A binder for this site on the biotin-protein ligase N-terminal domain-containing protein has to satisfy mixed chemistry. The surface, made largely of loops, sets arginine, lysine and aspartate among aromatic rings and exposed backbone, so charge, shape and hydrogen bonding all need matching. Every structure and binding outcome here is a prediction, with no measured affinity behind it.

The target sequence is: MPKTKLALFNHHPECSIDCCNGMIEALSPEYRVDLFTKEQFNRVILKDYAAVMFPGGIGDSHTHYNFFTRRQGNMLAEYVETGGKYIGICMGAYWAGPWYFDLLEGIDVVQYIKRPGTEIKRSYGTTANITWCDNEYSLKNYDMFFYDGCTFIGDENTFETVARYANGDPMAIVQGNIGLIGCHPESEQHWYDKRYLKKHWHHREHHKLLKQFVNDLL

The starting design, a 66-residue helical minibinder, is: MEFSSPEAAEELRSLFTEEELLDVYDAYQRMKAKGIDVSLEDFARAAHKFPHGDDDLLYYLRNNYR

The predicted pose of the binder on its target:
Amino acid sequence: MPKTKLALFNHHPECSIDCCNGMIEALSPEYRVDLFTKEQFNRVILKDYAAVMFPGGIGDSHTHYNFFTRRQGNMLAEYVETGGKYIGICMGAYWAGPWYFDLLEGIDVVQYIKRPGTEIKRSYGTTANITWCDNEYSLKNYDMFFYDGCTFIGDENTFETVARYANGDPMAIVQGNIGLIGCHPESEQHWYDKRYLKKHWHHREHHKLLKQFVNDLL
Amino acid sequence: MEFSSPEAAEELRSLFTEEELLDVYDAYQRMKAKGIDVSLEDFARAAHKFPHGDDDLLYYLRNNYR
């Protein structure tokens, strides 16, 4: 039985190895995850994939500012306009915003730590307390891995909010064919191998949230 | 834990709490076992930049230090 195919962008050093591996680990039981690099970008046949995915990143803003070509942005815009799905986590969510691929309608993608009323003020690996809308019947609260994750600013009537930070800001959203997550549900056990994080290891419960998010978008 | 100078200690204590520094030291020991040959101070500065899992940090250290 062939699994549904998802394309995952992977290009070092801009993409995190840990984030890519986490997405593969979380999604591979159900999906076939094929990697593509920046060098392969212009040759990948995106229409053969149910979604294209962009992981969290590393590096400074100068490394990322002009990283993608206009052709690459146009390929993604055309893919999304014709029914393709875009899934971005953390840096991959920032990349959907107006400073990079500009795929969203009326939504800015901004740093959560710069928002008013936030509980997280340092740019360091931690957990964010978030509320996830698990289904139409209940909300669940999680401590989800956070490193300089984003939130989404716009008219909330124009997108679905799937999860929120403690201050009420959107943490995960869907707008049309675009699904974005500000925190790291793909995180793996070794990310938590620190005294202040060990108690927050989710035992793959957050991988189920990511799978549900992807399933619902597709 | 022992740093190479008071200036290095002051810098690193501005980046990490004391408990976080203990975690950095534990990670340093693990990565030395994987062949990383860097000072504790250089390791800690890198670890501050790459807080996900171990693979980003290992990649960075292997490509930026001898």
């Amino acid at each position: 039985m062939p699994k549904t195919k998802l394309a995952l962008f992977n290009h070092h050093p801009e993409c995190s190895i840990d984030c890519c591996n986490g997405m593969i680990e979380a999604l591979s039981p159900e999906y076939r995850v094929d990697l593509f690099t920046k060098e392969q970008f212009n040759r990948v046949i995106l229409k053969d994939y149910a979604a294209v995915m962009f992981p969290g990143g590393i590096g400074d803003s100068h490394t990322h500012y002009n990283f993608f070509t206009r052709r690459q942005g146009n390929m993604l815009a055309e893919y999304v306009e014709t029914g393709g799905k875009y899934i971005g986590i953390c840096m991959g969510a920032y990349w959907a915003g107006p400073w990079y691929f500009d795929l969203l309608e009326g939504i800015d993608v901004v740093q959560y730590i710069k928002r008013p009323g936030t509980e997280i003020k340092r740019s360091y690996g931690t957990t964010a307390n978030i509320t996830w809308c698990d289904n139409e019947y209940s909300l669940k609260n999680y401590d989800m891995f956070f490193y300089d994750g984003c939130t989404f600013i716009g008219d909330e009537n124009t997108f679905e909010t799937v999860a929120r930070y403690a201050n009420g800001d959107p943490m995960a959203i869907v707008q049309g064919n675009i699904g974005l997550i500000g925190c790291h549900p793909e995180s793996e056990q070794h990310w938590y191998d620190k005294r202040y994080l060990k108690k927050h290891w989710h035992h793959r419960e957050h991988h189920k949230l990511l799978k549900q998010f992807v399933n619902d978008l597709l | 834990m022992e740093f190479s100078s008071p200036e290095a200690a002051e810098e690193l204590r501005s980046l990490f709490t004391e408990e976080e520094l203990l975690d950095v030291y534990d990670a340093y020991q693990r990565m030395k076992a994987k062949g990383i040959d860097v000072s504790l101070e250089d390791f800690a500065r890198a670890a501050h930049k790459f807080p996900h899992g171990d693979d980003d940090l290992l990649y960075y250290l292997r490509n930026n230090y001898r």

The binder's second helix lies against the target's Arg122, Tyr124 and Arg195, while a later loop and the fourth helix meet the region around the target's Asp18 and Trp191. Each mutant is made from, and compared with, the incumbent, the best design up to that point.

The first mutant, with lysine in place of Ala33 and asparagine in place of Asp55, ranks better. Position 33 makes no lasting target contact with either side chain. Asp55, in the fourth helix, holds a negative charge near the target's Asp18, whereas neutral Asn55 keeps the backbone hydrogen bond to that residue and adds one from its side chain. Trading repulsion for a hydrogen bond is the likely benefit, although the edits are not tested apart. Both carry forward.

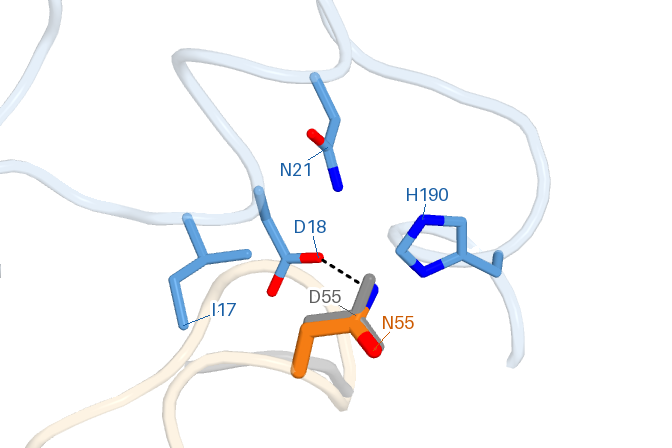
Asparagine (orange) in place of Asp55 (gray), with the target's Ile17, Asp18, Asn21 and His190 in blue. Here and below, any dashes link polar atoms that lie close in one sampled model; the description keeps to bonds found in a majority of the models.

Glutamate in place of Asp23 leaves predicted affinity about level. Either acid, projecting from the second helix, forms a salt bridge with the target's Arg195 and a hydrogen bond to its backbone. The longer chain also reaches the target's Tyr196, to no evident advantage, and Asp23 stays.

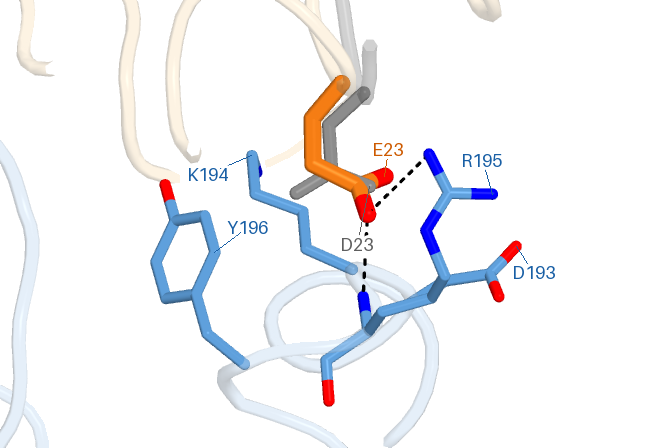
Glutamate in place of Asp23, beside the target's Lys194, Arg195 and Tyr196.

With tyrosine in place of Phe16 and glycine in place of Asp26, the design ranks worse. Loop residue 16 no longer rests against the target's Tyr124, and the binder's His48 and Pro51 lose that ring too. Glycine gives up a salt bridge to the target's Arg195 and may also loosen the second helix. Either edit could be responsible.

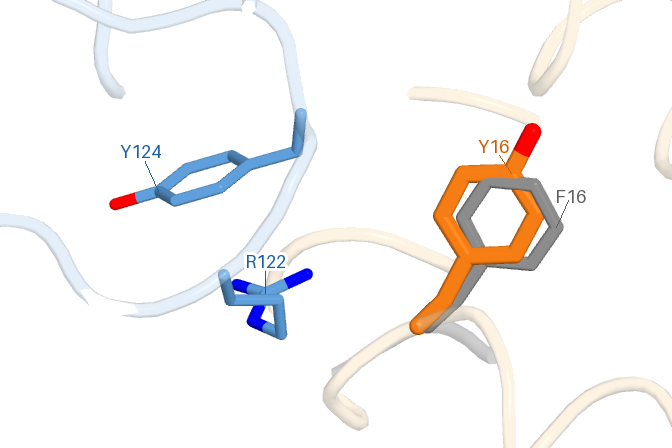
Tyrosine in place of Phe16, near the target's Arg122 and Tyr124.

Predicted affinity is lower with lysine in place of Glu19. The glutamate lies against the target's Arg195, but the lysine finds no stable partner, and the binder's Phe16, His48 and Pro51 lose contact with the target's Tyr124. A positive charge beside the arginine plausibly pushes this part of the binder away.

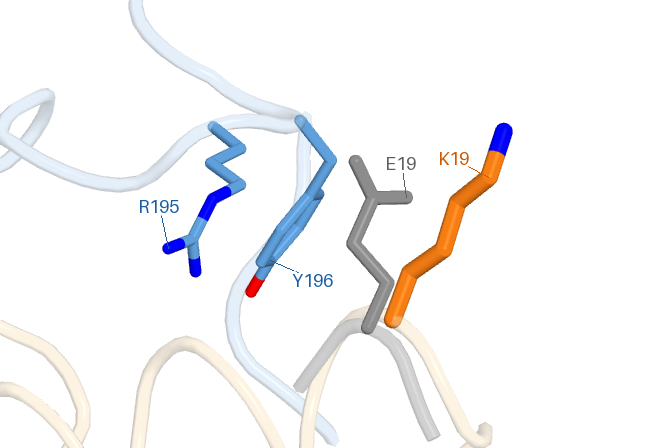
Lysine in place of Glu19, near the target's Arg195 and Tyr196.

Tyrosine in place of Asp23, together with phenylalanine in place of Asp56, ranks far worse. No reliable pose emerges, so only the old contacts offer clues. Asp23 pairs with the target's Arg195, and Asp56 hydrogen-bonds to the target's Ser16 and Ile17 backbone. Bulky rings probably cannot reproduce these interactions, but the share of each edit is unknown.

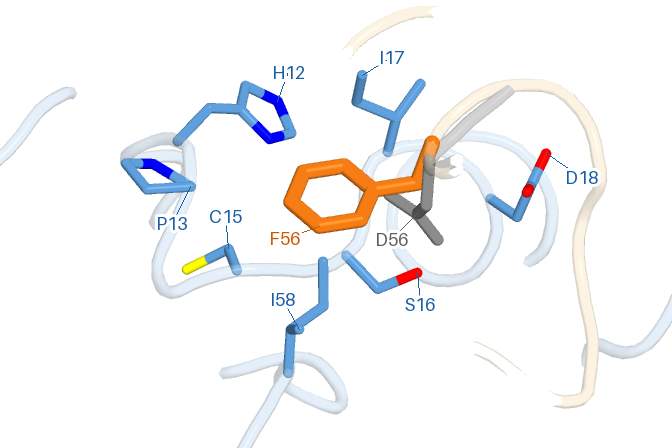
Phenylalanine in place of Asp56, with the mutant overlaid on the earlier pose, near the target's Ser16, Ile17, Asp18 and Ile58.

Aspartate in place of Glu19 ranks about the same, and the incumbent stands. The shorter acid only grazes the target's Arg195. Taken with the lysine result, this suggests that charge matters more than close packing at position 19.

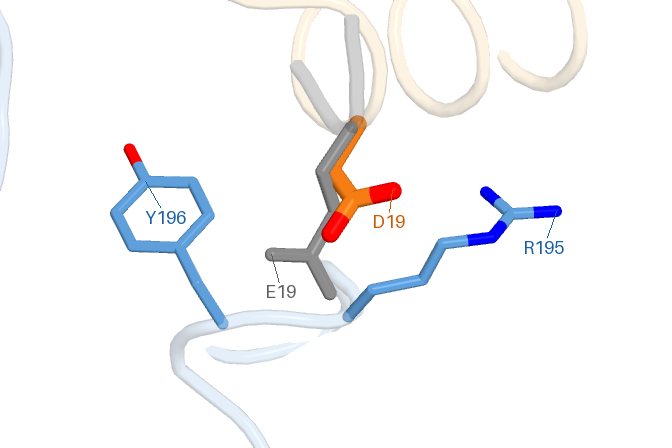
Aspartate in place of Glu19, near the target's Arg195 and Tyr196.

A mutant with tryptophan in place of Thr17 and glutamine in place of Leu22 has lower predicted affinity. The new side chains settle against the target's Arg122 and Arg195, respectively, which the old ones only brush. The binder's Pro51 loses a backbone hydrogen bond to the target's Lys194, but with other contacts gained, the interface does not clearly explain the decline.

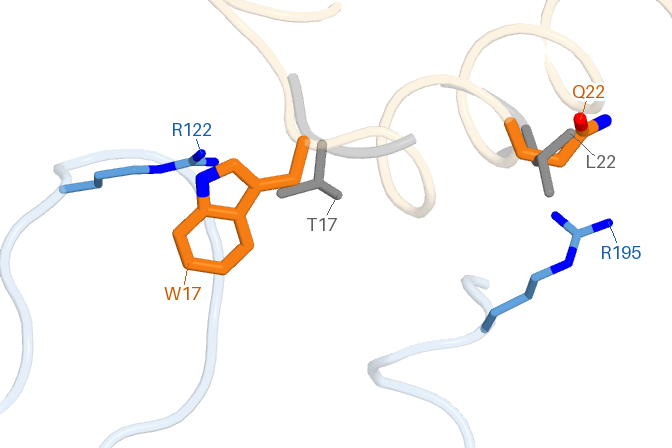
Tryptophan in place of Thr17 and glutamine in place of Leu22, with the target's Arg122 and Arg195.

Alanine in place of Leu15 and phenylalanine in place of Pro51 together rank far worse. The complex cannot be modelled with confidence. In the incumbent, Leu15 bonds through its backbone to the target's Arg122, and Pro51 fits against the target's Tyr124, Gly125 and Tyr147. A large ring may crowd that spot and alter the loop, while alanine may weaken the binder's own packing.

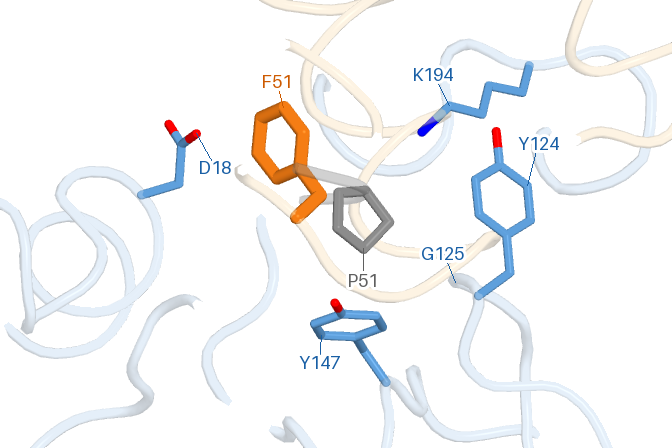
Phenylalanine in place of Pro51, with the mutant overlaid on the earlier pose, near the target's Tyr124, Gly125 and Tyr147.

Phenylalanine in place of His52 gives higher predicted affinity. The histidine, in the loop before the fourth helix, touches the target's Cys19, Tyr147 and Trp191. Phenylalanine keeps these neighbours and extends to the target's Ser16, Asp18, Ile58, Phe145 and His184. The larger, less polar ring appears to fill this aromatic-lined pocket more completely, and the mutant becomes the incumbent.

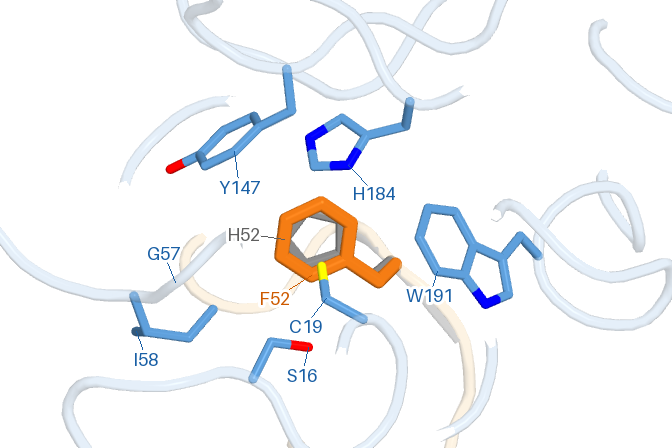
Phenylalanine in place of His52, among the target's Ser16, Cys19, Ile58, Tyr147, His184 and Trp191.

Methionine in place of Phe50 makes little difference to predicted affinity and is not adopted. Both hydrophobic side chains lie against the target's Ile58, so a ring seems unnecessary at this loop position.

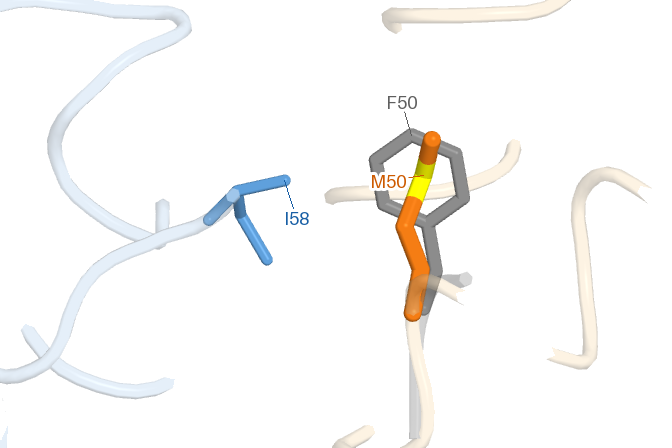
Methionine in place of Phe50, beside the target's Ile58.

Combining isoleucine in place of Ala46 with methionine in place of Phe50 yields a design that ranks better. Met50 again meets the target's Ile58, and position 46, in the third helix, has no persistent target contact before or after. Since methionine alone is neutral, isoleucine appears to make the difference, by itself or jointly with it. The effect may be indirect, as the binder's Pro51 gains packing against the target's Tyr124 and Gly125, and Leu22 against the target's Arg195. Both edits are retained.

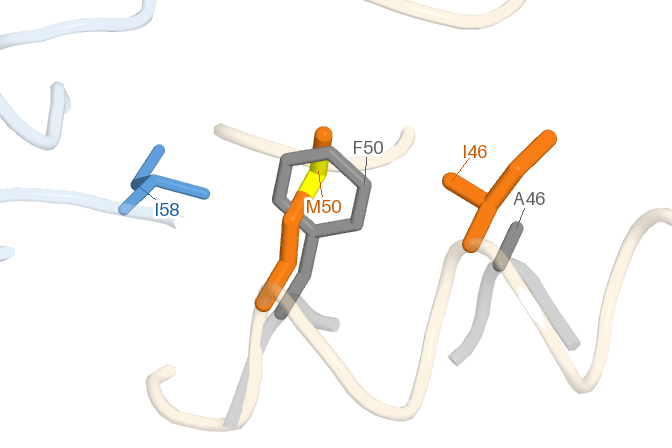
Isoleucine in place of Ala46 and methionine in place of Phe50, with the target's Ile58.

Predicted affinity is far lower with alanine in place of Pro51 and asparagine in place of Tyr59. Ala51 still touches the target's Tyr124 and Tyr147, but loses the target's Gly125 and the backbone hydrogen bond to its Lys194. Asn59, in the fourth helix, keeps the target's Ile17 but no longer reaches its His12. A floppier loop and the missing aromatic surface may both contribute.

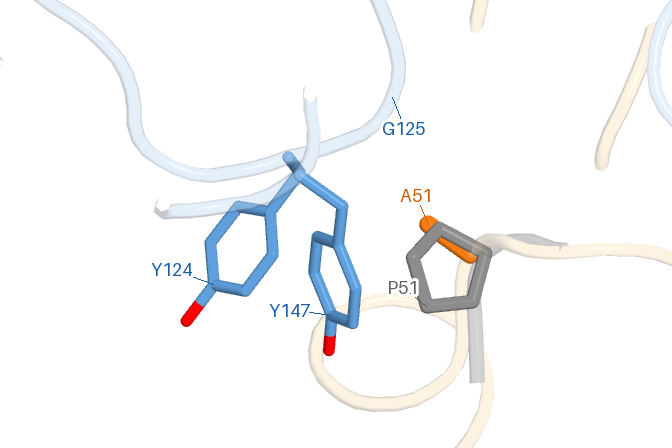
Alanine in place of Pro51, against the target's Tyr124, Gly125 and Tyr147.

Tyrosine in place of Phe52 ranks better and is carried forward. The ring keeps its pocket contacts, and the added hydroxyl hydrogen-bonds to the backbone of the target's Gly57. Burying a polar group is usually costly, but here a partner lies within reach, which probably explains the gain.

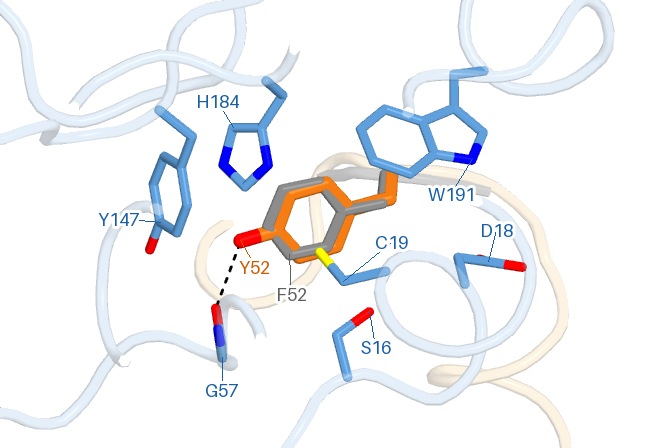
Tyrosine in place of Phe52, among the target's Cys19, Gly57, Tyr147, His184 and Trp191.

Glutamate in place of Lys49 with asparagine in place of Tyr52 ranks far worse. Residue 49, in the third helix, exchanges its packing and backbone bond with the target's Gly59 for a backbone bond to the target's Tyr147. Asn52 packs only against the target's Trp191 and loses the bond to its Gly57. The emptied pocket is a likely cause, though the charge reversal may add to it.

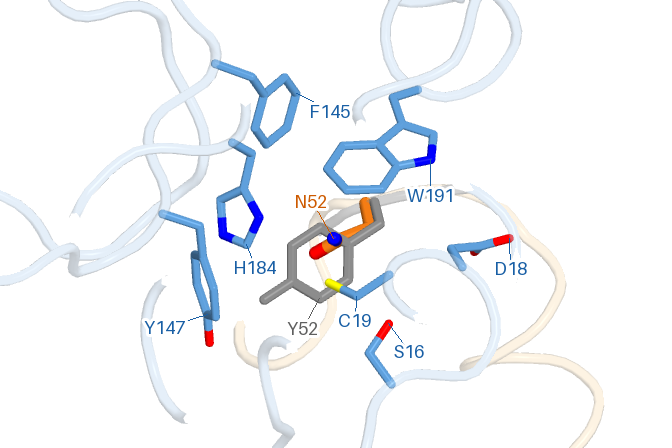
Asparagine in place of Tyr52, with the target's Cys19, Phe145, Tyr147, His184 and Trp191.

With leucine in place of both Tyr52 and Gly53, predicted affinity is far lower. Leu52 leaves the pocket and contacts only the target's Lys194. Leu53 lies against the target's Asp18 and Trp191 but lacks glycine's backbone hydrogen bond to that aspartate. The loop seems to be displaced, whether by the loss of the ring, the new bulk beside it, or both.

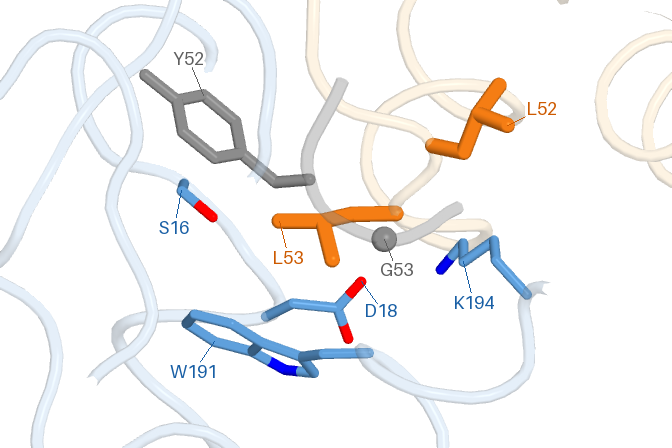
Leucine in place of Tyr52 and Gly53, with the old binder overlaid on the new pose, near the target's Asp18, Trp191 and Lys194.

The mutant carrying proline in place of Thr17 and threonine in place of Asp23 ranks far worse. Pro17 gains contact with the target's Arg122, but the binder's Leu15 loses its bond to that arginine and Phe16 leaves the target's Tyr124. Thr23 still bonds to the backbone of the target's Arg195, yet cannot form the salt bridge. Lost charge pairing and a distorted loop are both plausible causes.

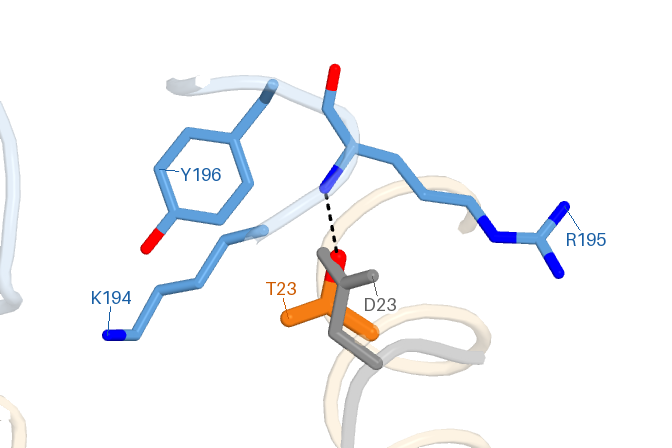
Threonine in place of Asp23, beside the target's Lys194, Arg195 and Tyr196.

Isoleucine in place of Val24 lowers predicted affinity. The valine, in the second helix, makes only marginal contact with the target's Tyr124, and isoleucine makes none that persists. So small a change in contacts leaves the result unexplained.

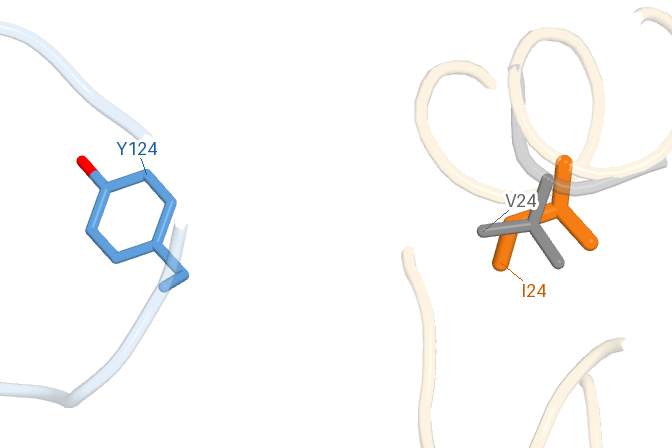
Isoleucine in place of Val24, near the target's Tyr124.

The best design overall differs from the start at Lys33, Ile46, Met50, Tyr52 and Asn55. It ranks far better than the starting design, and its interface is predicted with confidence.

Its sequence is: MEFSSPEAAEELRSLFTEEELLDVYDAYQRMKKKGIDVSLEDFARIAHKMPYGDNDLLYYLRNNYR

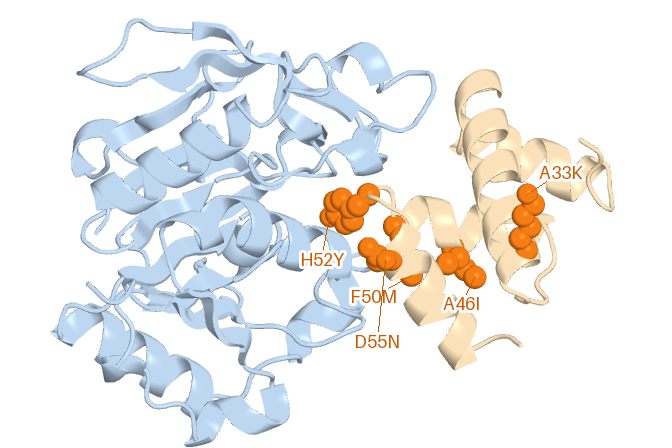
The whole final complex, with the target in pale blue, the binder in pale orange and the side chains that differ from the start as orange spheres.

The predictions favor, most clearly, an aromatic ring at binder position 52, in the pocket lined by the target's Phe145, Tyr147, His184 and Trp191. Tyrosine, which also bonds to the target's Gly57, ranks best of those tried. Around it, the better designs keep proline at 51, glycine at 53 and a hydrophobic side chain at 50, with isoleucine at 46 accompanying Met50. Near the target's Asp18, they carry a neutral hydrogen-bonding residue at 55 but retain Asp56, whose side chain has partners of its own. They also present acids at 19, 23 and 26 to the target's Arg195, with either length tolerated at 19 and 23, and keep Phe16 against the target's Tyr124 and Tyr59 against its His12 and Ile17.

The predictions disfavor lysine at 19 and isoleucine at 24. On the less direct evidence of paired edits, they also argue against removing the acids that face the target's Arg195, replacing Pro51, adding bulk at 53 or 56, and giving up the ring at 52.